The target is an acyltransferase from Pseudoprevotella muciniphila, or possibly one domain of it. The site lies toward its C-terminal end, where short strands run into a loop, and the binder is a nanobody. Every structure here was modeled, so each effect on binding is a prediction rather than a measurement.

Target sequence: MRCRIDYSGGLEIGQGTHIAWGTYIITHTHGYDHNNAPEPCPLRIGKNVFIGAKVIITPNVATIGDNAMIGTGSVVTKDVPENAVVAGNPARIIKYRELS

Starting nanobody: QVQLVESGGGSVQAGGSLRLSCAASGVTISTYNMGWFRQAPGKQREFVAAIQKKSGRTYYADSVKGRFTITRDNAKNTMYLQMDSLKPEDTAVYYCNADKDDSGGPEDAYWGQGTQVTVSS

The predicted pose of the binder on its target:
């Protein structure tokens, strides 16, 4: 699995969660000035989440809820509610699912 | 043959209410995750509300939370969207949707043909 995961701002990943190859997760920001010290942007990813290939999760995302699914190639710029299926750039809710 | 038929659309002034219905045939709605989506001219279709098949838990887009209520009547095989405190930005064609695929693919959903909602200021 070839992902670029920035742990520096804090990252929790729940049991059963799968992250496909090529996905970028960013947990800090420099604001608009590259000379600023990094500011942590912690991310919690819930249980049984499926994150597709080549997804980008930007620093302003704080939570991805349990059982969420992120479609391949999506750019996630907002928190993802539990059970939500999101896709696109920017990612938008395309449905809600109910895992058994 | 599966059909979802929306009704209850129309024109109202801002602050008014409408109740949309989605009558289903050829499927039993209690076995589907049901939802409402809307599309304004020149915009992408957007999520409005959903109700989960087993739990009956409901979800709403932030733009409608507190104003819209999704319900279903399994005995009538019909889903509803109560829309209160309507605003001009709620103007769109509203579609109901039934989706059984919990693996996340959008392609196995059934869609209605839509009902127009127009909210004038």
């Amino acid at each position: 699995m070839r992902c670029r995961i920035d742990y520096s701002g804090g990252l929790e990943i729940g049991q059963g969660t799968h992250i496909a190859w090529g996905t970028y997760i960013i947990t800090h920001t420099h604001g608009y000035d590259h000379n600023n010290a990094p500011e942590p942007c912690p991310l919690r990813i819930g249980k049984n989440v499926f994150i597709g290939a080549k997804v980008i999760i930007t620093p302003n995302v704080a939570t991805i809820g349990d059982n969420a699914m992120i479609g391949t190639g999506s750019v996630v710029t907002k928190d993802v509610p539990e059970n939500a299926v999101v896709a696109g750039n920017p990612a938008r809710i395309i449905k809600y699912r109910e895992l058994s | 043959q599966v059909q979802l038929v929306e009704s209850g659309g129309g024109s109202v002034q801002a602050g008014g209410s409408l109740r949309l219905s989605c009558a289903a045939s050829g499927v039993t709605i209690s076995t589907y995750n049901m939802g409402w989506f809307r599309q304004a001219p020149g915009k992408q279709r957007e999520f409005v509300a959903a109700i989960q098949k087993k739990s009956g838990r409901t979800y709403y887009a932030d733009s409608v939370k507190g104003r819209f209520t999704i319900t279903r009547d399994n005995a009538k095989n019909t889903m509803y969207l109560q829309m209160d405190s309507l605003k001009p930005e709620d103007t769109a064609v509203y579609y109901c949707n039934a989706d059984k695929d919990d693996s996340g693919g959008p392609e196995d959903a059934y869609w209605g043909q839509g009902t127009q909602v127009t909210v004038s200021s």

Numbering runs sequentially along each chain, without antibody-specific conventions. In the starting design, our first baseline, framework residues F37 and F47 lay against the target's I94, I93 and Y96. CDR2 gathered around the target's E98, while CDR3 met its K95 and R97.

## Round 1: three loops

After N33R, K54A, Y59I and G104I, the binder was predicted to show a large loss in affinity relative to the baseline. Binder K54 had packed against target E98, and binder Y59 had hydrogen-bonded to target N83 and rested on Y96. No reliable pose emerged, leaving the cause unresolved.

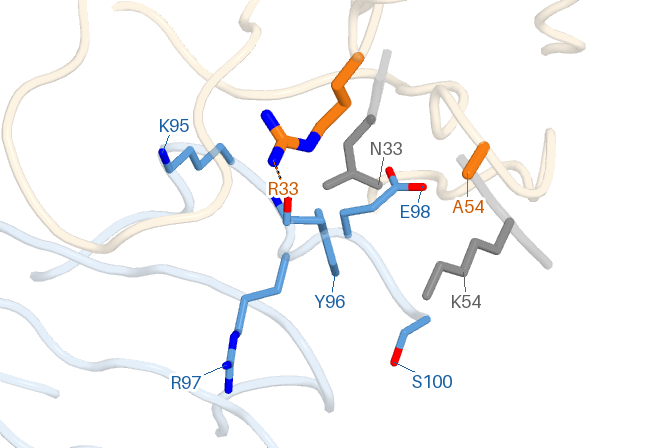
N33R and K54A near target Y96, R97 and E98, with old side chains gray, new ones orange and target residues blue. These views use one predicted model apiece and draw its polar contacts as dashes; a bond that most other predictions lack is treated as absent in the text.

## Round 2: CDR2 and CDR3

In our computational screen, K54R, Y59F, D101L and P106E were predicted to weaken binding greatly. The complex could not be modeled with confidence. Phenylalanine lacks the hydroxyl that binder Y59 could offer target N83, though any of the substitutions might have been responsible.

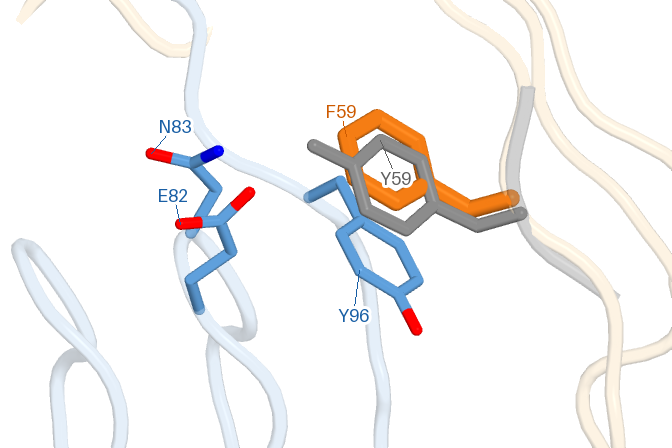
Y59F beside target E82, N83 and Y96.

## Round 3: positions 101 and 103

Following D101V and S103N, the target was predicted to be bound less well than by the baseline. Binder D101 had made a backbone hydrogen bond to target K95. Branched valine might have disturbed that arrangement, but the pose was too uncertain to tell.

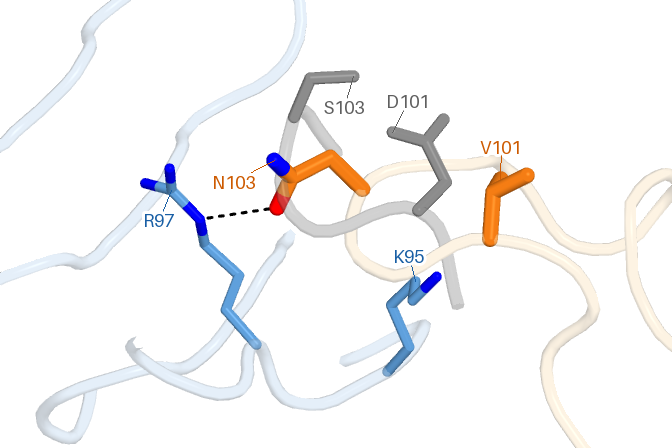
S103N and D101V near target K95 and R97.

## Round 4: three CDR3 positions

Predicted binding after D101S, G104A and P106F was about the same. Binder S101 kept the backbone bond to target K95, and the new F106 ring leaned on that lysine. Binder F37 and A50 lost their packing on target I94 and Y96, so gains and losses may have canceled.

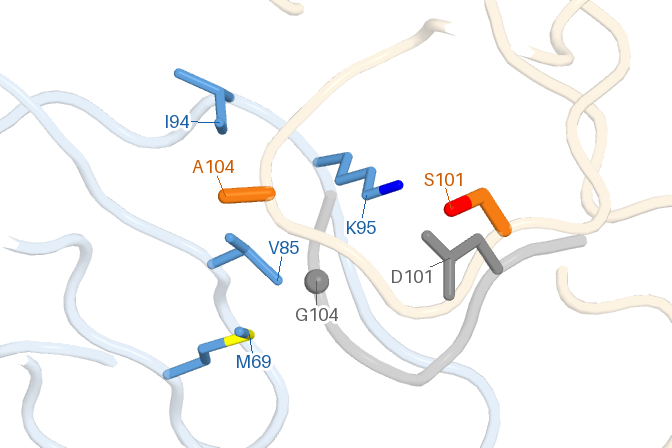
G104A and D101S with target M69, V85, I94 and K95.

## Round 5: mostly CDR2

After Q52H, S55R, Y59R and D101G, the binder was expected to lose much of its affinity. Binder Q52, S55 and Y59 had hydrogen-bonded to target R97, E98 and N83, respectively. Long arginines may have been poor replacements, but there was no dependable pose to inspect.

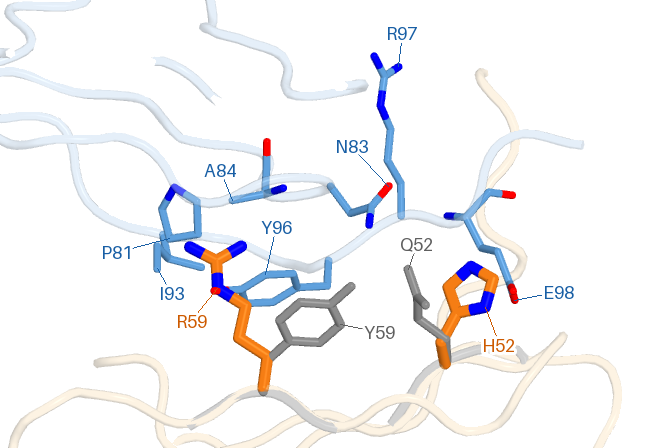
Y59R and Q52H laid onto the earlier pose, near target N83, Y96, R97 and E98.

## Round 6: positions 52 and 103

Q52L and S103T were predicted to strengthen binding, and this design became the baseline. Binder position 52 gave up a hydrogen bond to the backbone of target R97, and the leucine packed against Y96 as well as E98. Binder Y59 gained a bond to target E82, while T103 only grazed the target, as serine had. Covering an aromatic ring with leucine is a plausible explanation, although that substitution was not tested alone.

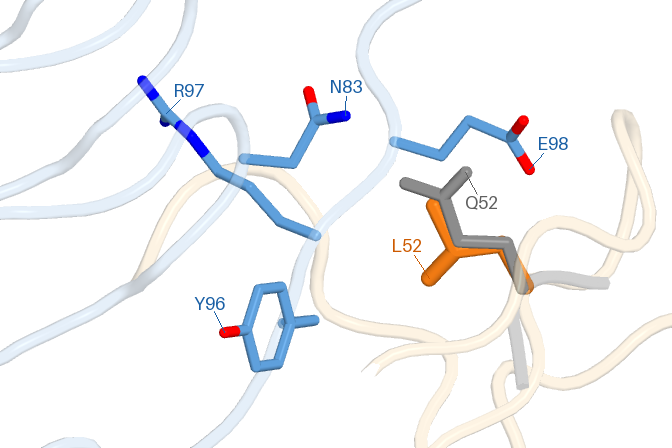
Q52L among target N83, Y96, R97 and E98.

## Round 7: CDR2 and CDR3

Following K53N, Y59W, D101E and D102Y, the target was predicted to be bound far less well. Binder D101 had formed a salt bridge with target K95, and binder D102 had bonded to R97 and E98. Bulkier side chains may have crowded this polar region, though the model gave no trustworthy pose.

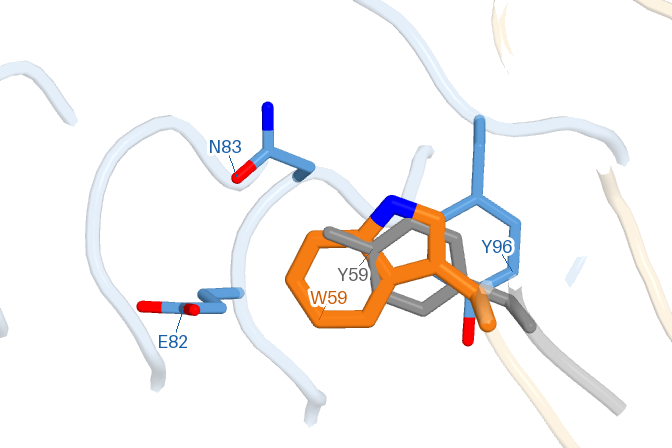
Y59W beside target E82, N83 and Y96.

## Round 8: the glycine pair

Computed binding after G104A and G105S was weaker. Binder A104 settled against target M69, which glycine had only brushed, but S105 found no stable partner. Binder Y59 also lost its bond to target E82. Replacing glycines restricts a loop, perhaps with too little return here.

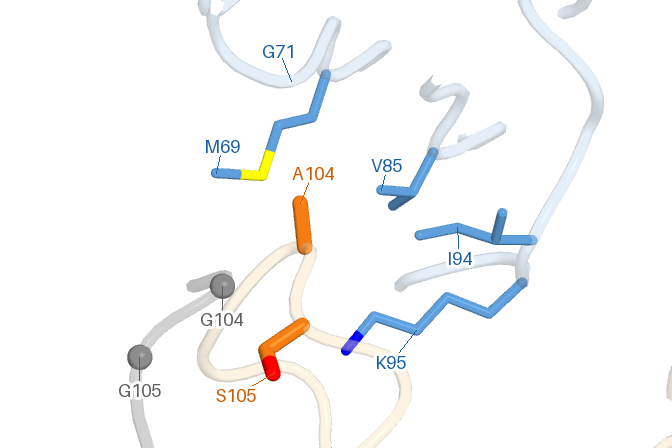
G104A and G105S near target M69, V85, I94 and K95.

## Round 9: lysine to arginine

After K53R and K100R, the binder was predicted to roughly match the baseline in affinity. Binder position 53 still reached target E98 through its backbone, which either residue can supply. Binder position 100 made no lasting contact before or after.

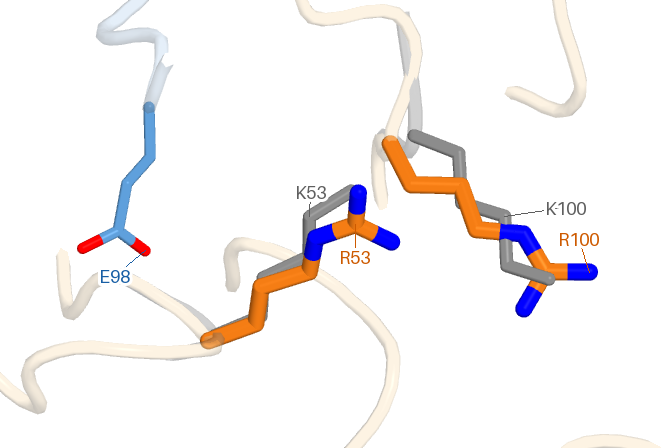
K53R and K100R, with target E98.

## Round 10: the middle of CDR3

In our screen, D102S, T103N and G104R were predicted to weaken binding. None of the new residues held a contact, whereas binder D102 had engaged target R97 and E98. Binder D101 moved toward that pair and lost its backbone bond to target K95, suggesting that the loop had slipped.

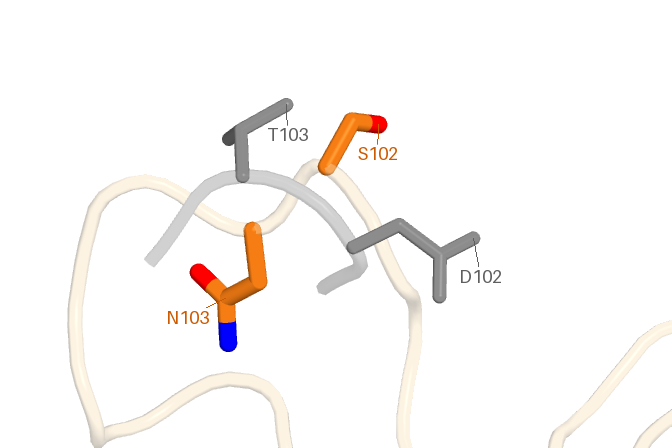
D102S and T103N, with the old binder laid onto the new pose and no target residue near enough to draw.

## Round 11: CDR1 and CDR3

Following T31D, G104A, G105S and P106F, the target was predicted to be bound better, making this the new baseline. Binder F106 packed against target I94 and K95, where proline had made no steady contact. Binder S105 and T103 gained backbone bonds to target K95, A104 lightly touched the surface around M69, and D31 stayed out of contact. Binder F37, A50 and K53 each lost an interaction.

The same glycine replacements had lowered predicted binding in round 8, and A104 with F106 had brought no gain in round 4. The benefit therefore seemed to depend on the combination, perhaps because the ring helped seat the reshaped loop.

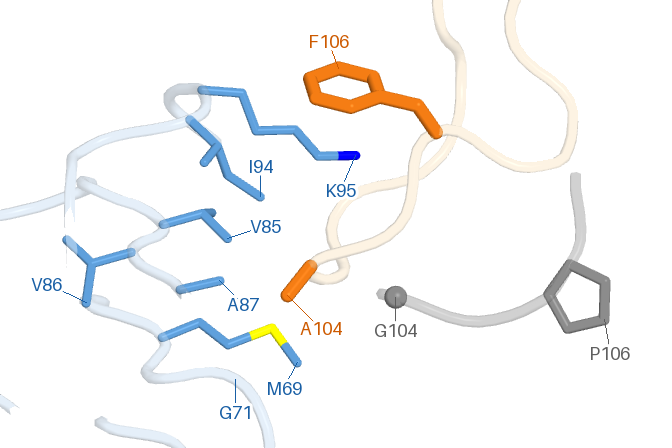
G104A and P106F near target M69, V85, I94 and K95, with the old binder laid onto the new pose.

## Round 12: three acidic residues

Predicted binding after D101S, E107K and D108G was stronger, and all three were carried forward. Binder S101 bonded to target K95 through its side chain instead of its backbone, and binder D102 formed a salt bridge with target R97. Binder F37 returned to target I94 and R57 reached L99, while some packing on R97 and M69 was lost. Binder positions 107 and 108 remained out of contact, so any contribution, through charge or loop shape, was presumably indirect.

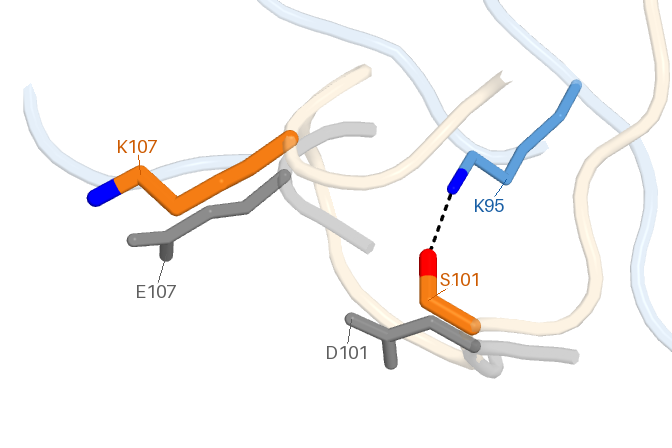
D101S and E107K, with target K95.

## Round 13: CDR2 and CDR3

After S55T, Y59Q, D99T and T103I, the binder was predicted to show a steep drop in affinity. No convincing pose was found. Threonine could not reproduce the salt bridge from binder D99 to target K95, and glutamine lacked the ring that binder Y59 had laid on target Y96. Either could have mattered.

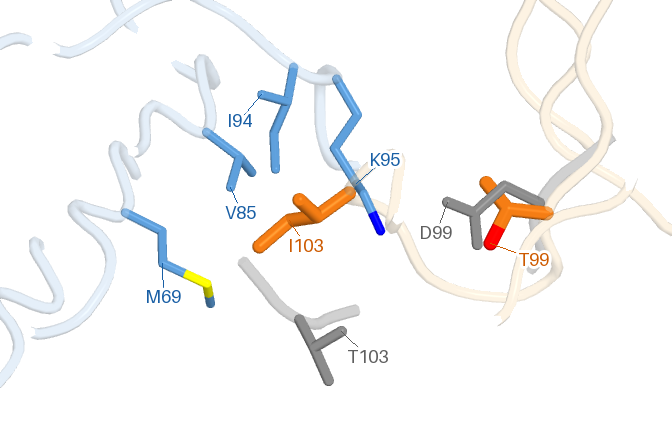
T103I and D99T laid onto the earlier pose, near target M69, V85, I94 and K95.

## Round 14: positions 103 and 106

T103S and F106L were predicted to leave binding essentially unchanged. Binder S103 kept the backbone bond to target K95, and L106 packed on target I94 as phenylalanine had. An aliphatic side chain apparently served about as well as a ring.

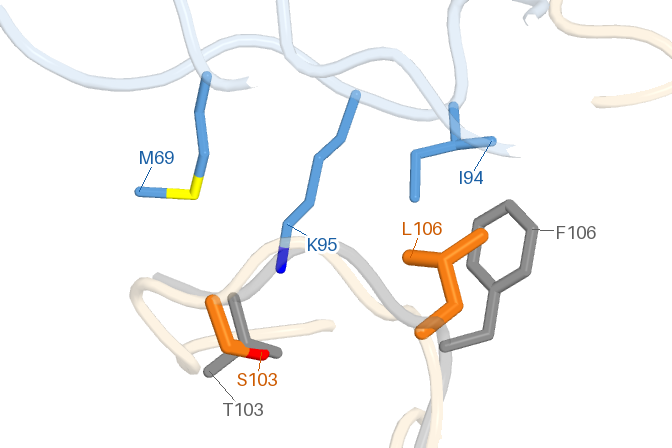
T103S and F106L with target M69, I94 and K95.

## Round 15: two serines

Following S101P and S105G, the target was predicted to be bound much less well. Binder G105 kept the backbone bond to target K95, but P101 could not make serine's hydrogen bond. The salt bridge from binder D102 to target R97 also vanished, as did packing on target I94 by F37 and on L99 by R57. Proline's rigidity may have distorted the loop.

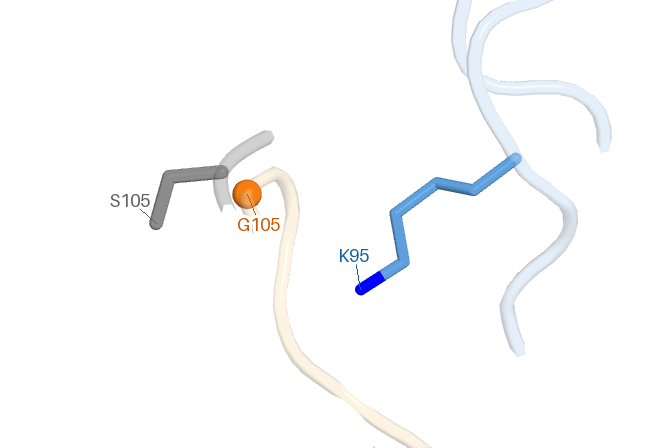
S105G beside target K95, with the old binder laid onto the new pose.

## Round 16: positions 54 and 59

Modeled binding after K54R and Y59P was weaker. Binder R54 preserved the contacts with target E98 and also reached S100. Binder P59 still touched target Y96 but lost the bond to N83, and binder F37 left target I94. The tyrosine's removal seemed the likelier cause.

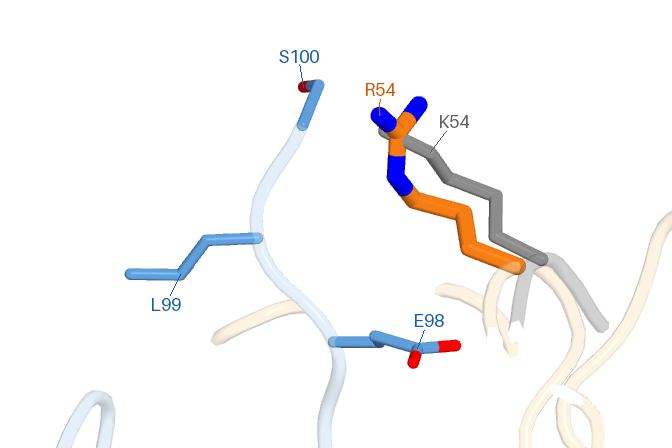
K54R near target E98, L99 and S100, with the old binder laid onto the new pose.

## Round 17: positions 52, 53 and 105

After L52I, K53R and S105N, the binder was expected to have lower affinity than the baseline. Binder I52 and N105 kept their predecessors' contacts, and R53 had none. However, binder K54 and S55 lost their backbone bonds to target E98, which a new salt bridge from binder R57 apparently did not offset.

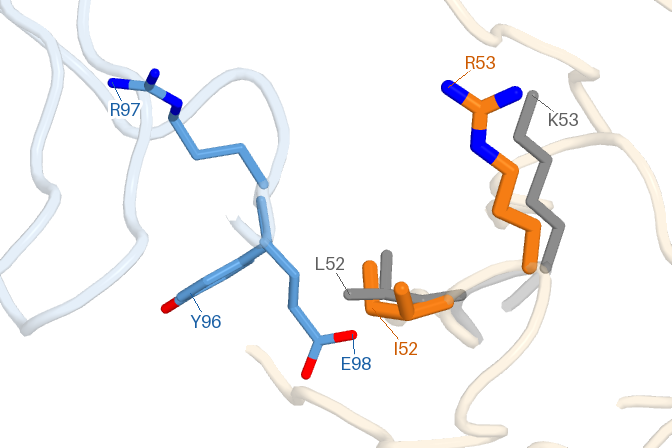
L52I and K53R near target Y96, R97 and E98.

## Round 18: two histidines

In our screen, K54H and F106H were predicted to weaken binding. Binder H54 retained the contacts with target E98. Binder H106 traded packing on target I94 for a bond to its backbone and packing on K95, suggesting that hydrophobic cover of I94 was worth more.

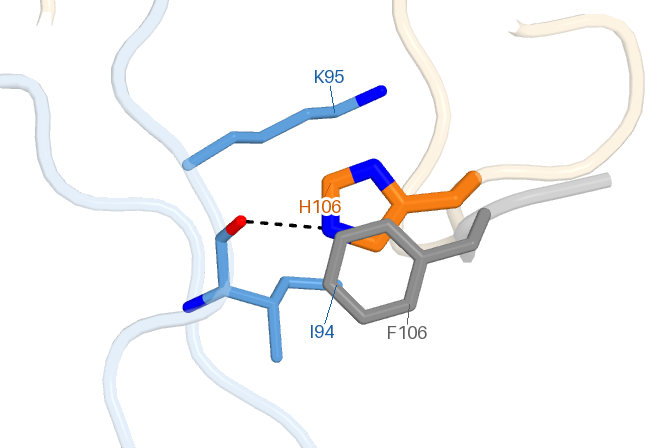
F106H beside target I94 and K95.

## What this target wants

The best design came from round 12 and was predicted to bind far better than the start. It carried T31D, Q52L, D101S, S103T, G104A, G105S, P106F, E107K and D108G.

Final nanobody: QVQLVESGGGSVQAGGSLRLSCAASGVTISDYNMGWFRQAPGKQREFVAAILKKSGRTYYADSVKGRFTITRDNAKNTMYLQMDSLKPEDTAVYYCNADKSDTASFKGAYWGQGTQVTVSS

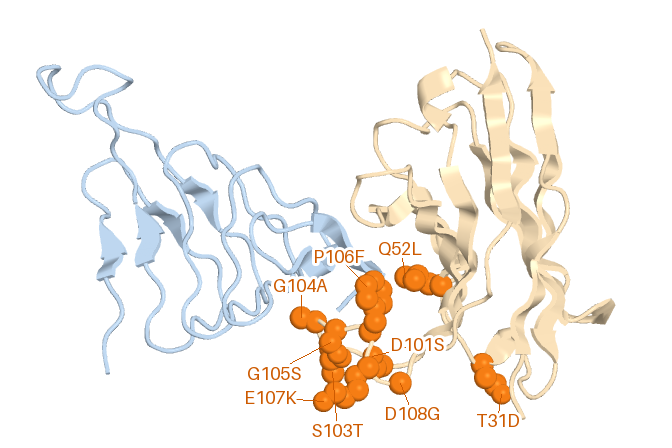
The final complex, with the target pale blue, the binder pale orange and side chains that differ from the start as orange spheres.

The predictions favor hydrophobic cover for the target's I93, I94 and Y96, supplied by binder F37, F47, L52 and phenylalanine or leucine at 106. They also favor keeping binder Y59, which both packed on target Y96 and bonded to N83. Every variant replacing it fared worse, though always alongside other substitutions.

Around the target's charged residues, the models favor short polar side chains. Target K95 was held by binder D99, S101 and the backbones of T103 and S105, and target R97 paired with binder D102. Target E98 took backbone bonds from binder K54 and S55, plus the serine's hydroxyl.

The predictions argue against hydrophobic residues or proline at binder position 101, large residues at 104, histidine at 106 and changes that pull CDR2 off target E98. Since all these came from combined substitutions, they are best judged by how the whole loop sits.